Substitutions in a nanobody directed against the Methylobacterium killer protein

The starting design was a 115-residue nanobody (VHH) that sat with all three of its CDR loops against a helix and an adjoining loop of the target, the killer protein of Methylobacterium. Every structure and binding effect described here was computed, and none was measured.

Target sequence: MIQSFHDSMTEAVFRGRCPKGFPADLFKAARRRLIALDGATALDDLKIPTSNRLHPLTADRAGQHAIAVNDQFRICFVWTDAGPERVEFTDYH

Starting design: QLQLVESGGGLVQAGGSMRLSCAASRNIEDDYVGWHRQAPGKQRELVAKIFEGETGYADSVKGRFTISRDNTKNTVYLQMNSLKVEDTAVYYCAAIDLDTGRHYWGQGTQVTVSS

The predicted pose of the binder on its target:
Amino acid sequence: MIQSFHDSMTEAVFRGRCPKGFPADLFKAARRRLIALDGATALDDLKIPTSNRLHPLTADRAGQHAIAVNDQFRICFVWTDAGPERVEFTDYH
Amino acid sequence: QLQLVESGGGLVQAGGSMRLSCAASRNIEDDYVGWHRQAPGKQRELVAKIFEGETGYADSVKGRFTISRDNTKNTVYLQMNSLKVEDTAVYYCAAIDLDTGRHYWGQGTQVTVSS
């Protein structure tokens, strides 16, 4: 289960609300990934589908992982034994 | 809103095969679906999963178990080959509705592997 969110925008999307300024055409896809992340019992659960492109992050995000929403946007998180923390919908840059 | 019913469990000798079925009350093609098991005195563990035609397996069952789906019957299968005594457990079908976030579980089916 998701333990915490980085921001209120990501939390709103998870709870089924499309915030102002959120890319409306990505809302359903982003929420489906957040629901899958909430349901994951191990980090490796997120390896499927392979379109998640699950990978660790480096540099200023070392200790985080990401799953893709599309070529421009991703969901970043810290995986812990209790579940994912600081969950964040963001662009690649 | 979704009912899952497992069947196909029972007693089997080590080295044998068995196929479990999970019948769903609606189409589950777009759901995250998996088989879990719980052995006596152990925690429930994910055994196999299927989503959008992709499959994944726990290391303990790779090469022996196969998950598959028949969307015309709203049914997910677990084919279990080369069964071992340590495969003895209650097997549960589970689904996550990715549009609502709801989790659904079947009641479980007992698999007992005798030596």
């Amino acid at each position: 289960m998701i333990q915490s969110f980085h921001d209120s925008m990501t939390e709103a999307v998870f709870r089924g609300r499309c915030p102002k300024g959120f890319p409306a055409d990505l809302f359903k896809a982003a929420r489906r990934r957040l629901i899958a992340l909430d349901g994951a019992t191990a980090l490796d659960d997120l390896k499927i589908p392979t379109s998640n492109r699950l990978h660790p992050l480096t540099a200023d995000r070392a200790g985080q992982h990401a799953i893709a929403v599309n070529d421009q946007f991703r969901i970043c998180f810290v995986w812990t034994d209790a579940g994912p923390e600081r969950v964040e919908f963001t662009d690649y840059h | 809103q979704l009912q899952l019913v497992e069947s196909g469990g029972g007693l089997v000798q080590a080295g044998g095969s068995m196929r479990l079925s999970c019948a769903a009350s609606r189409n589950i093609e777009d759901d995250y679906v998996g088989w879990h098991r719980q052995a006596p005195g152990k925690q429930r563990e994910l055994v196999a999963k299927i989503f959008e035609g992709e499959t994944g397996y726990a290391d303990s069952v790779k090469g022996r178990f196969t998950i598959s789906r028949d969307n015309t019957k709203n049914t997910v299968y677990l084919q279990m080959n080369s069964l071992k005594v340590e495969d003895t457990a209650v097997y549960y079908c589970a689904a996550i509705d990715l549009d609502t976030g709801r989790h659904y579980w079947g009641q479980g089916t007992q698999v007992t592997v005798s030596s």

Numbering is sequential along each chain and follows no antibody scheme. On the helix, binder L98 of CDR3 rested against target R32, I35 and A36, while binder D99 formed a salt bridge with target R32 and a backbone hydrogen bond to target R31. Binder D30 of CDR1 made a backbone hydrogen bond to target R32. CDR2 covered the stretch from target D45 to T50 through binder K49, F51 and E54. Each design was made from, and compared with, the best one up to that point, called the parent. All substitutions were in the binder.

E54G removed a CDR2 glutamate that lay against target P49 and T50 and hydrogen-bonded to both the backbone and the side chain of T50. With this substitution in the binder, predicted affinity fell sharply. No reliable binding mode emerged, plausibly because glycine has no side chain to make those bonds and also loosens the loop.

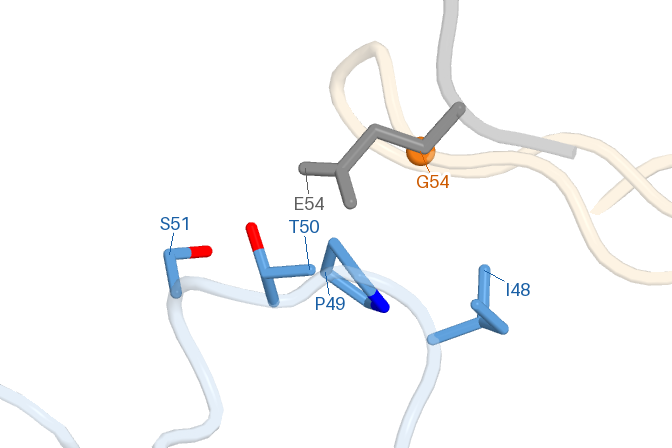
E54G with target I48, P49, T50 and S51, showing the old side chain in gray, the new residue in orange and the target residues in blue. Here and below, any dashes link polar atoms that lie close in one sampled model; the text goes by what most predictions agree on, which may be fewer bonds.

E54S put a small hydroxyl group in place of the same glutamate at target P49 and T50. It appeared to hurt modelled binding badly, and the nanobody could not be placed with confidence. Serine can form hydrogen bonds, but it was probably too short to reach the partners of the glutamate.

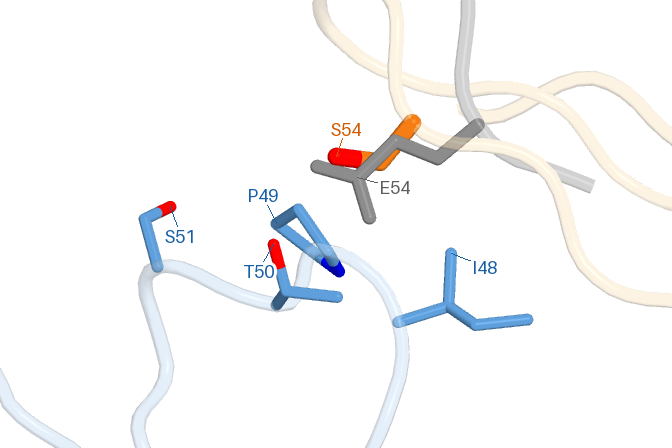
E54S with target I48, P49, T50 and S51.

K49V replaced a CDR2 lysine that formed a salt bridge with target D45, hydrogen-bonded to its backbone and leaned on target I48. The substitution was predicted to render the binder less potent than the parent. The model settled on no dependable pose, and a short, branched, nonpolar valine presumably could not keep hold of target D45.

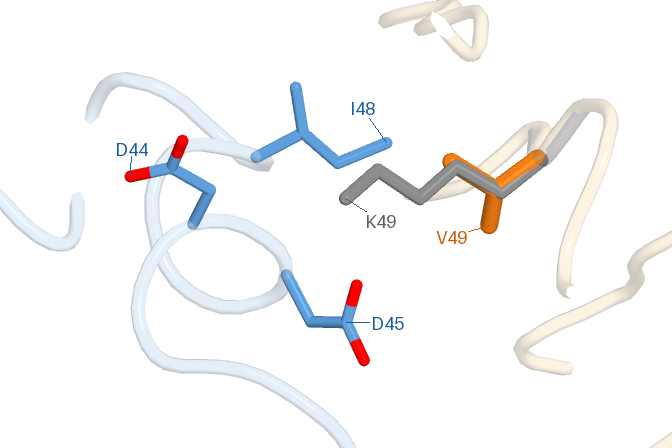
K49V, overlaid on the parent's pose, with target D44, D45 and I48.

L98R exchanged the leucine lying on target R32, I35 and A36 for arginine. Introduced into the binder, it compromised the computed affinity and left the pose uncertain. A positive charge was likely a poor match for a nonpolar patch bordered by the target's own arginines.

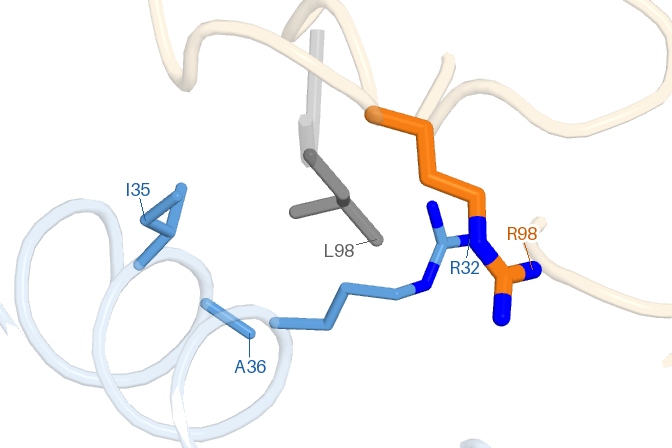
L98R, overlaid on the parent's pose, with target R32, I35 and A36.

L98Y placed tyrosine at the same helix contact. When the binder carried it, predicted affinity held about steady, and the parent was retained. The pose shifted, with binder Y98 lying on target I35 and making a backbone hydrogen bond to target R31. Binder F51 moved from target P49 to target R32 and I35, binder K49 traded its salt bridge for a hydrogen bond to the backbone of target I48, and binder D30 lost its bond to target R32. Gains and losses apparently cancelled.

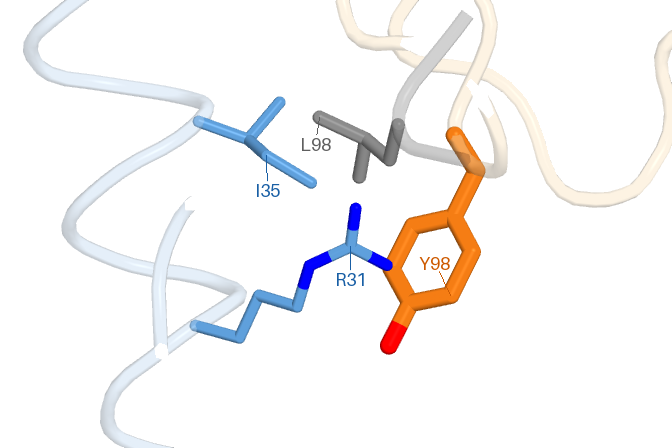
L98Y with target R31 and I35, the parent overlaid on the new pose.

L98F/H103L changed that leucine on the helix together with a CDR3 histidine that only grazed target G39. In the prediction, the pair seemed to damage binding severely. No well-defined complex was obtained, and the loss could not be assigned to either substitution alone.

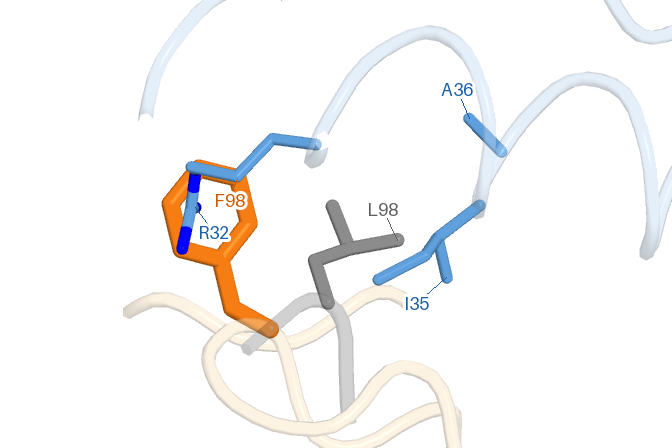
L98F, overlaid on the parent's pose, with target R32, I35 and A36.

T100D altered a CDR3 threonine in light contact with target R31 and I35. It was predicted to make the binder far less potent than the parent. No trustworthy pose remained, a result that the faint original contacts did not explain.

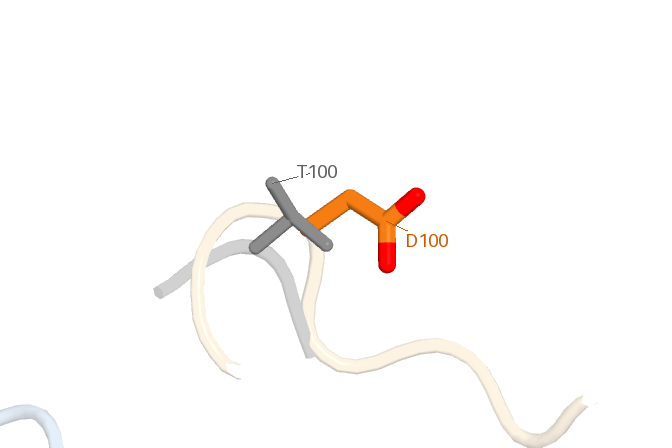
T100D, overlaid on the parent's pose, with no target residue near enough to draw.

E54M replaced the glutamate bonded to target T50 with an uncharged side chain of similar length. Its introduction greatly compromised the expected affinity, and the binder found no convincing placement. Taken with glycine and serine, this suggested that the position needed the carboxylate as well as the reach.

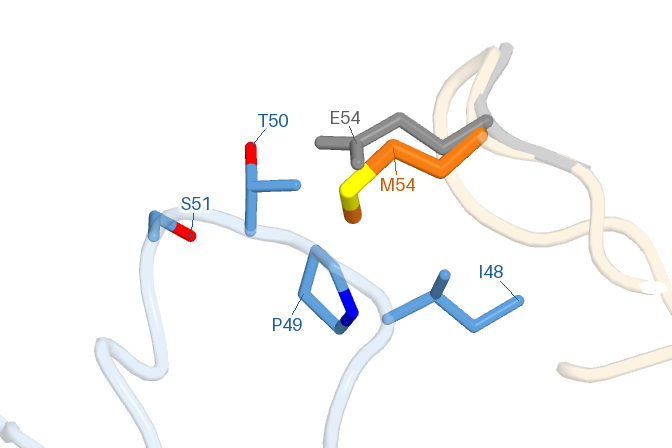
E54M, overlaid on the parent's pose, with target I48, P49, T50 and S51.

R102E reversed the charge of a CDR3 residue that had no persistent contact with the target. With glutamate there, predicted affinity rose, and this design became the parent. Binder E102 made no lasting contact either, but binder E54 gained packing against target I48, and binder K49 lost its bond to the backbone of target D45. A better long-range charge match with the arginine-rich target helix was a possible cause, although the contacts did not establish it.

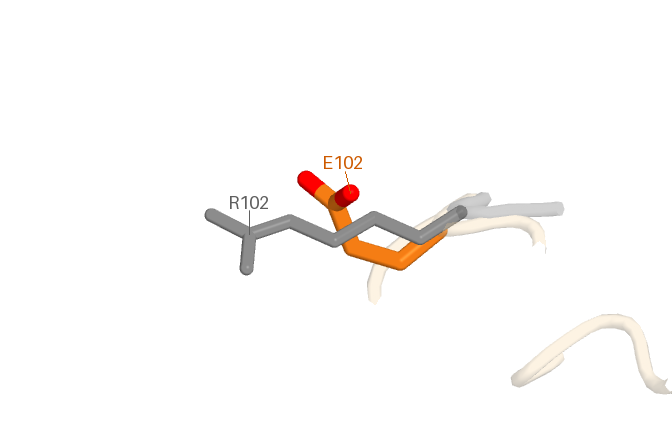
R102E, with no target residue near enough to draw.

H103F substituted the histidine that brushed target G39. It seemed to hurt computed binding. The phenylalanine had no regular contact with the target, and so small a change at the interface left the reason unclear.

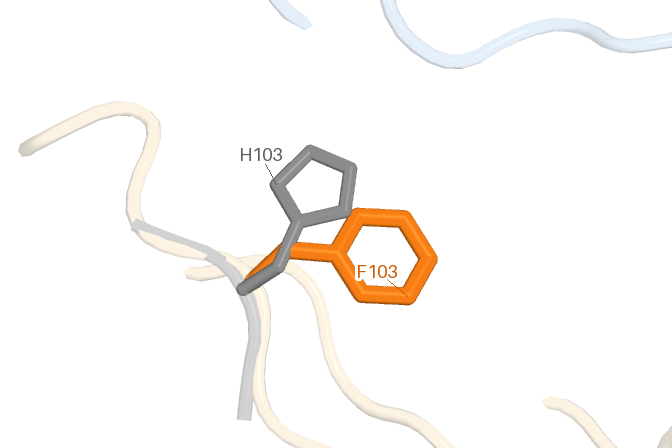
H103F, with no target residue near enough to draw.

T100Y put a large aromatic residue where threonine skimmed target R31 and I35. The model indicated a less potent binder than the parent. The tyrosine found no stable partner, binder D30 lost its hydrogen bond to target R32, and binder E54 came away from target I48. The cost may therefore have been indirect.

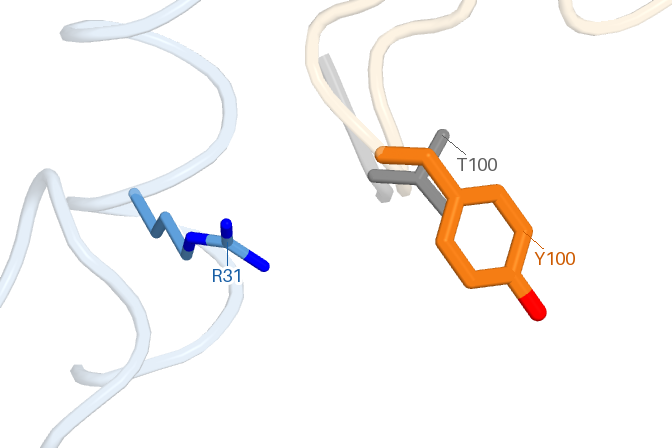
T100Y with target R31.

Y32R replaced a CDR1 tyrosine that rested on target A36 and hydrogen-bonded to the backbone of target D45 and I48. Introduced into the binder, it improved the predicted affinity and was carried forward with R102E. The arginine kept the backbone bonds but not the packing on target A36, and binder E54 lost its contact with target I48. No new contact accounted for the gain, though a charged guanidinium group may be a stronger donor to backbone carbonyls than a hydroxyl.

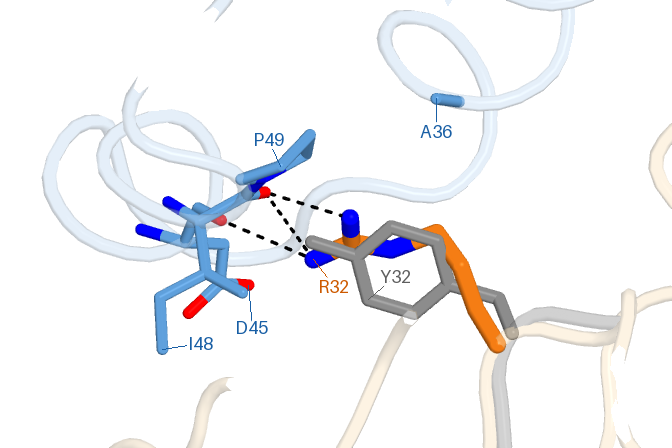
Y32R with target A36, D45, I48 and P49.

K49H/T100Q changed both the lysine that packed against target D45 and I48, with a salt bridge to D45, and the threonine at the edge of target R31 and I35. When the binder carried the pair, computed affinity rose, and both entered the parent. Binder H49 kept the packing without the salt bridge, while binder Q100 only brushed target R31. Binder R32 and E54 gained packing on target I48, as did binder H103 on target D38, whereas binder D30 lost its bond to target R32. A closer overall fit may have outweighed the lost polar contacts, but neither substitution could be credited alone.

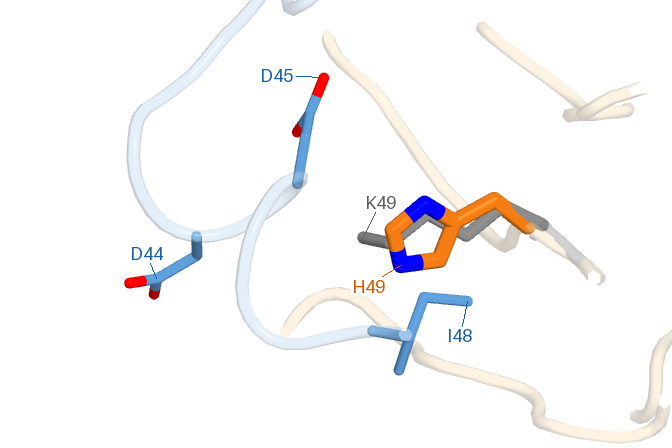
K49H with target D44, D45 and I48.

D30H replaced an aspartate that by now had only marginal contact with target R32. It seemed not to matter for predicted binding and was not kept. Histidine met that arginine just as lightly, consistent with a side chain that contributed little.

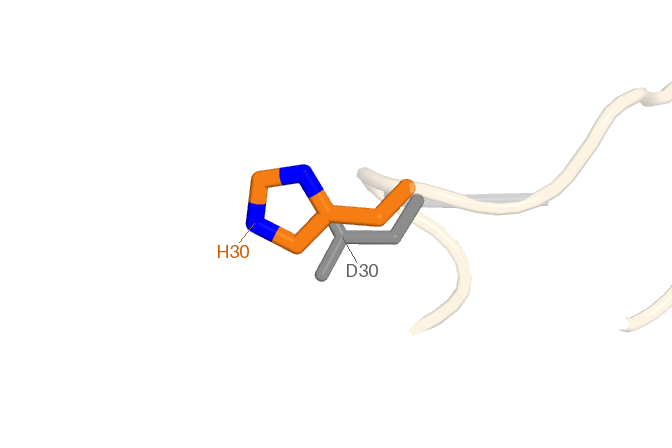
D30H, with no target residue near enough to draw.

R32L removed the binder arginine that hydrogen-bonded to the backbone of target D45 and I48 and lay against I48. It was expected to leave the binder far less potent than the parent. Leucine scarcely reached target A36, and the packing of binder E54 on target I48 and of binder H103 on target D38 disappeared. The likely cause was a side chain unable to donate hydrogen bonds.

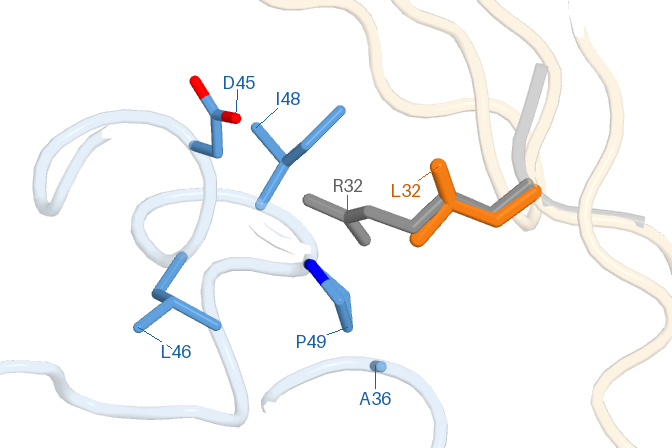
Binder R32L with target A36, D45, L46, I48 and P49.

F51I exchanged the CDR2 phenylalanine resting on target P49 for isoleucine. Its introduction improved the modelled affinity, and the design became the parent. Binder I51 contacted both I48 and P49 of the target, binder E52 settled against P49, and binder D30 regained its bond to target R32. Binder R32 and H103 lost their packing on target I48 and D38, respectively. The smaller, branched side chain probably let CDR2 fit the target loop more snugly.

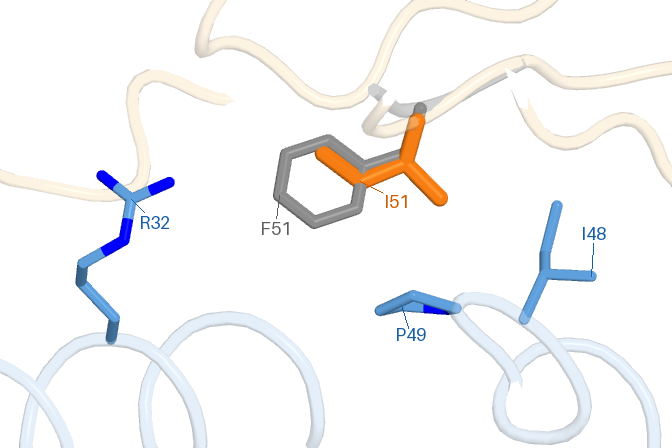
F51I with target R32, I48 and P49.

Q100F replaced a glutamine that lightly touched target R31 and I35. With phenylalanine there, predicted affinity stayed about level, and the parent kept glutamine. The ring made the same glancing contacts, so its added nonpolar surface apparently went unused.

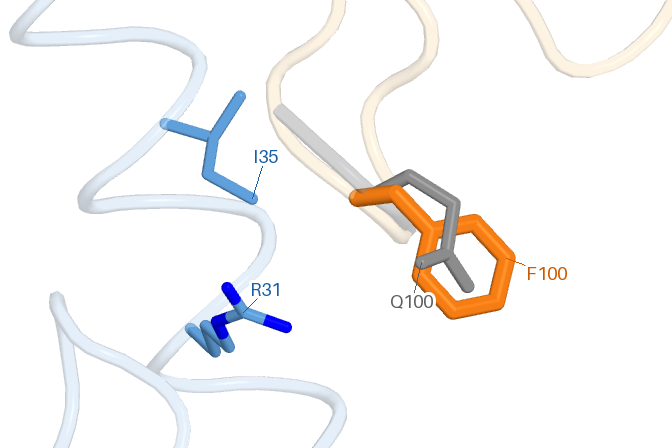
Q100F with target R31 and I35.

R32Y restored tyrosine in place of the binder arginine bonded to the backbone of target D45 and I48. The reversion appeared to weaken computed binding. The nanobody adopted a different pose, in which the tyrosine lay on target I35 and A36 without those bonds. This again suggested that arginine was the better partner for the target backbone.

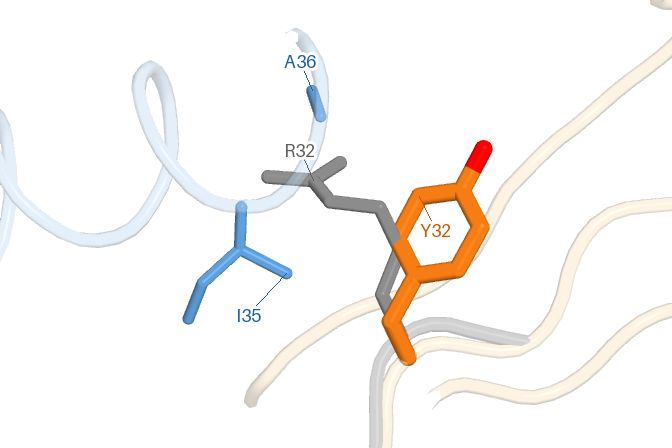
Binder R32Y with target I35 and A36, the parent overlaid on the new pose.

G56D added a side chain to a CDR2 glycine that just reached target I48. It was predicted to leave the binder about as potent as the parent and was not adopted. The aspartate packed against target I48, but a carboxylate presumably gained little from a hydrocarbon neighbor.

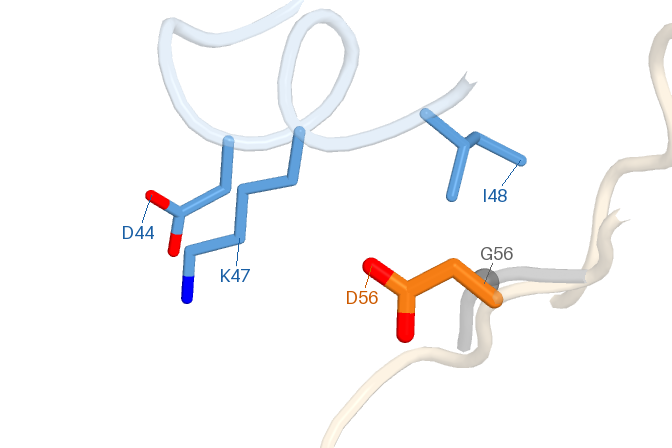
G56D with target D44, K47 and I48.

The best design overall carried Y32R/K49H/F51I/T100Q/R102E. It was predicted to bind far better than the starting design, and its interface was modelled with confidence.

Final design: QLQLVESGGGLVQAGGSMRLSCAASRNIEDDRVGWHRQAPGKQRELVAHIIEGETGYADSVKGRFTISRDNTKNTVYLQMNSLKVEDTAVYYCAAIDLDQGEHYWGQGTQVTVSS

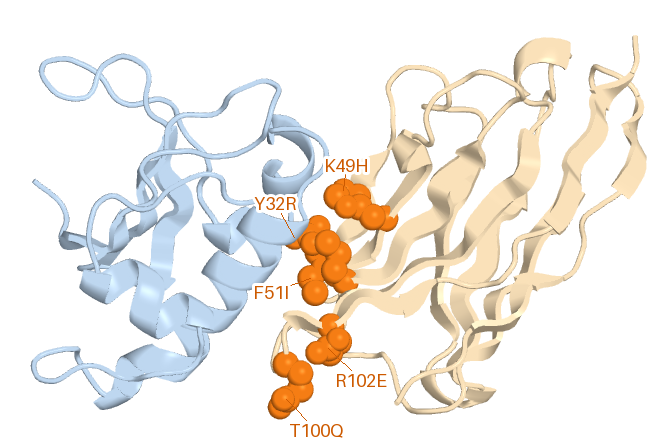
The whole final complex, with the target in pale blue, the binder in pale orange and the side chains that differ from the start as orange spheres.

The predictions favored a binder that gripped the target from D45 to T50 with both hydrogen bonds and close packing. That meant glutamate at binder position 54 for target T50, arginine at 32 for the backbone of target D45 and I48, and a compact hydrophobic residue, isoleucine, at 51 for target I48 and P49. Histidine at binder position 49, tested only alongside T100Q, served without a salt bridge. On the helix, the favored design kept binder L98 against target R32, I35 and A36 and binder D99 paired with target R32, although D99 was never varied. At the binder's periphery, glutamate was preferred to arginine at 102 and histidine to phenylalanine at 103. The predictions argued against short or nonpolar residues at binder position 54, leucine or tyrosine at 32, valine at 49, arginine at 98, and aspartate or tyrosine at 100.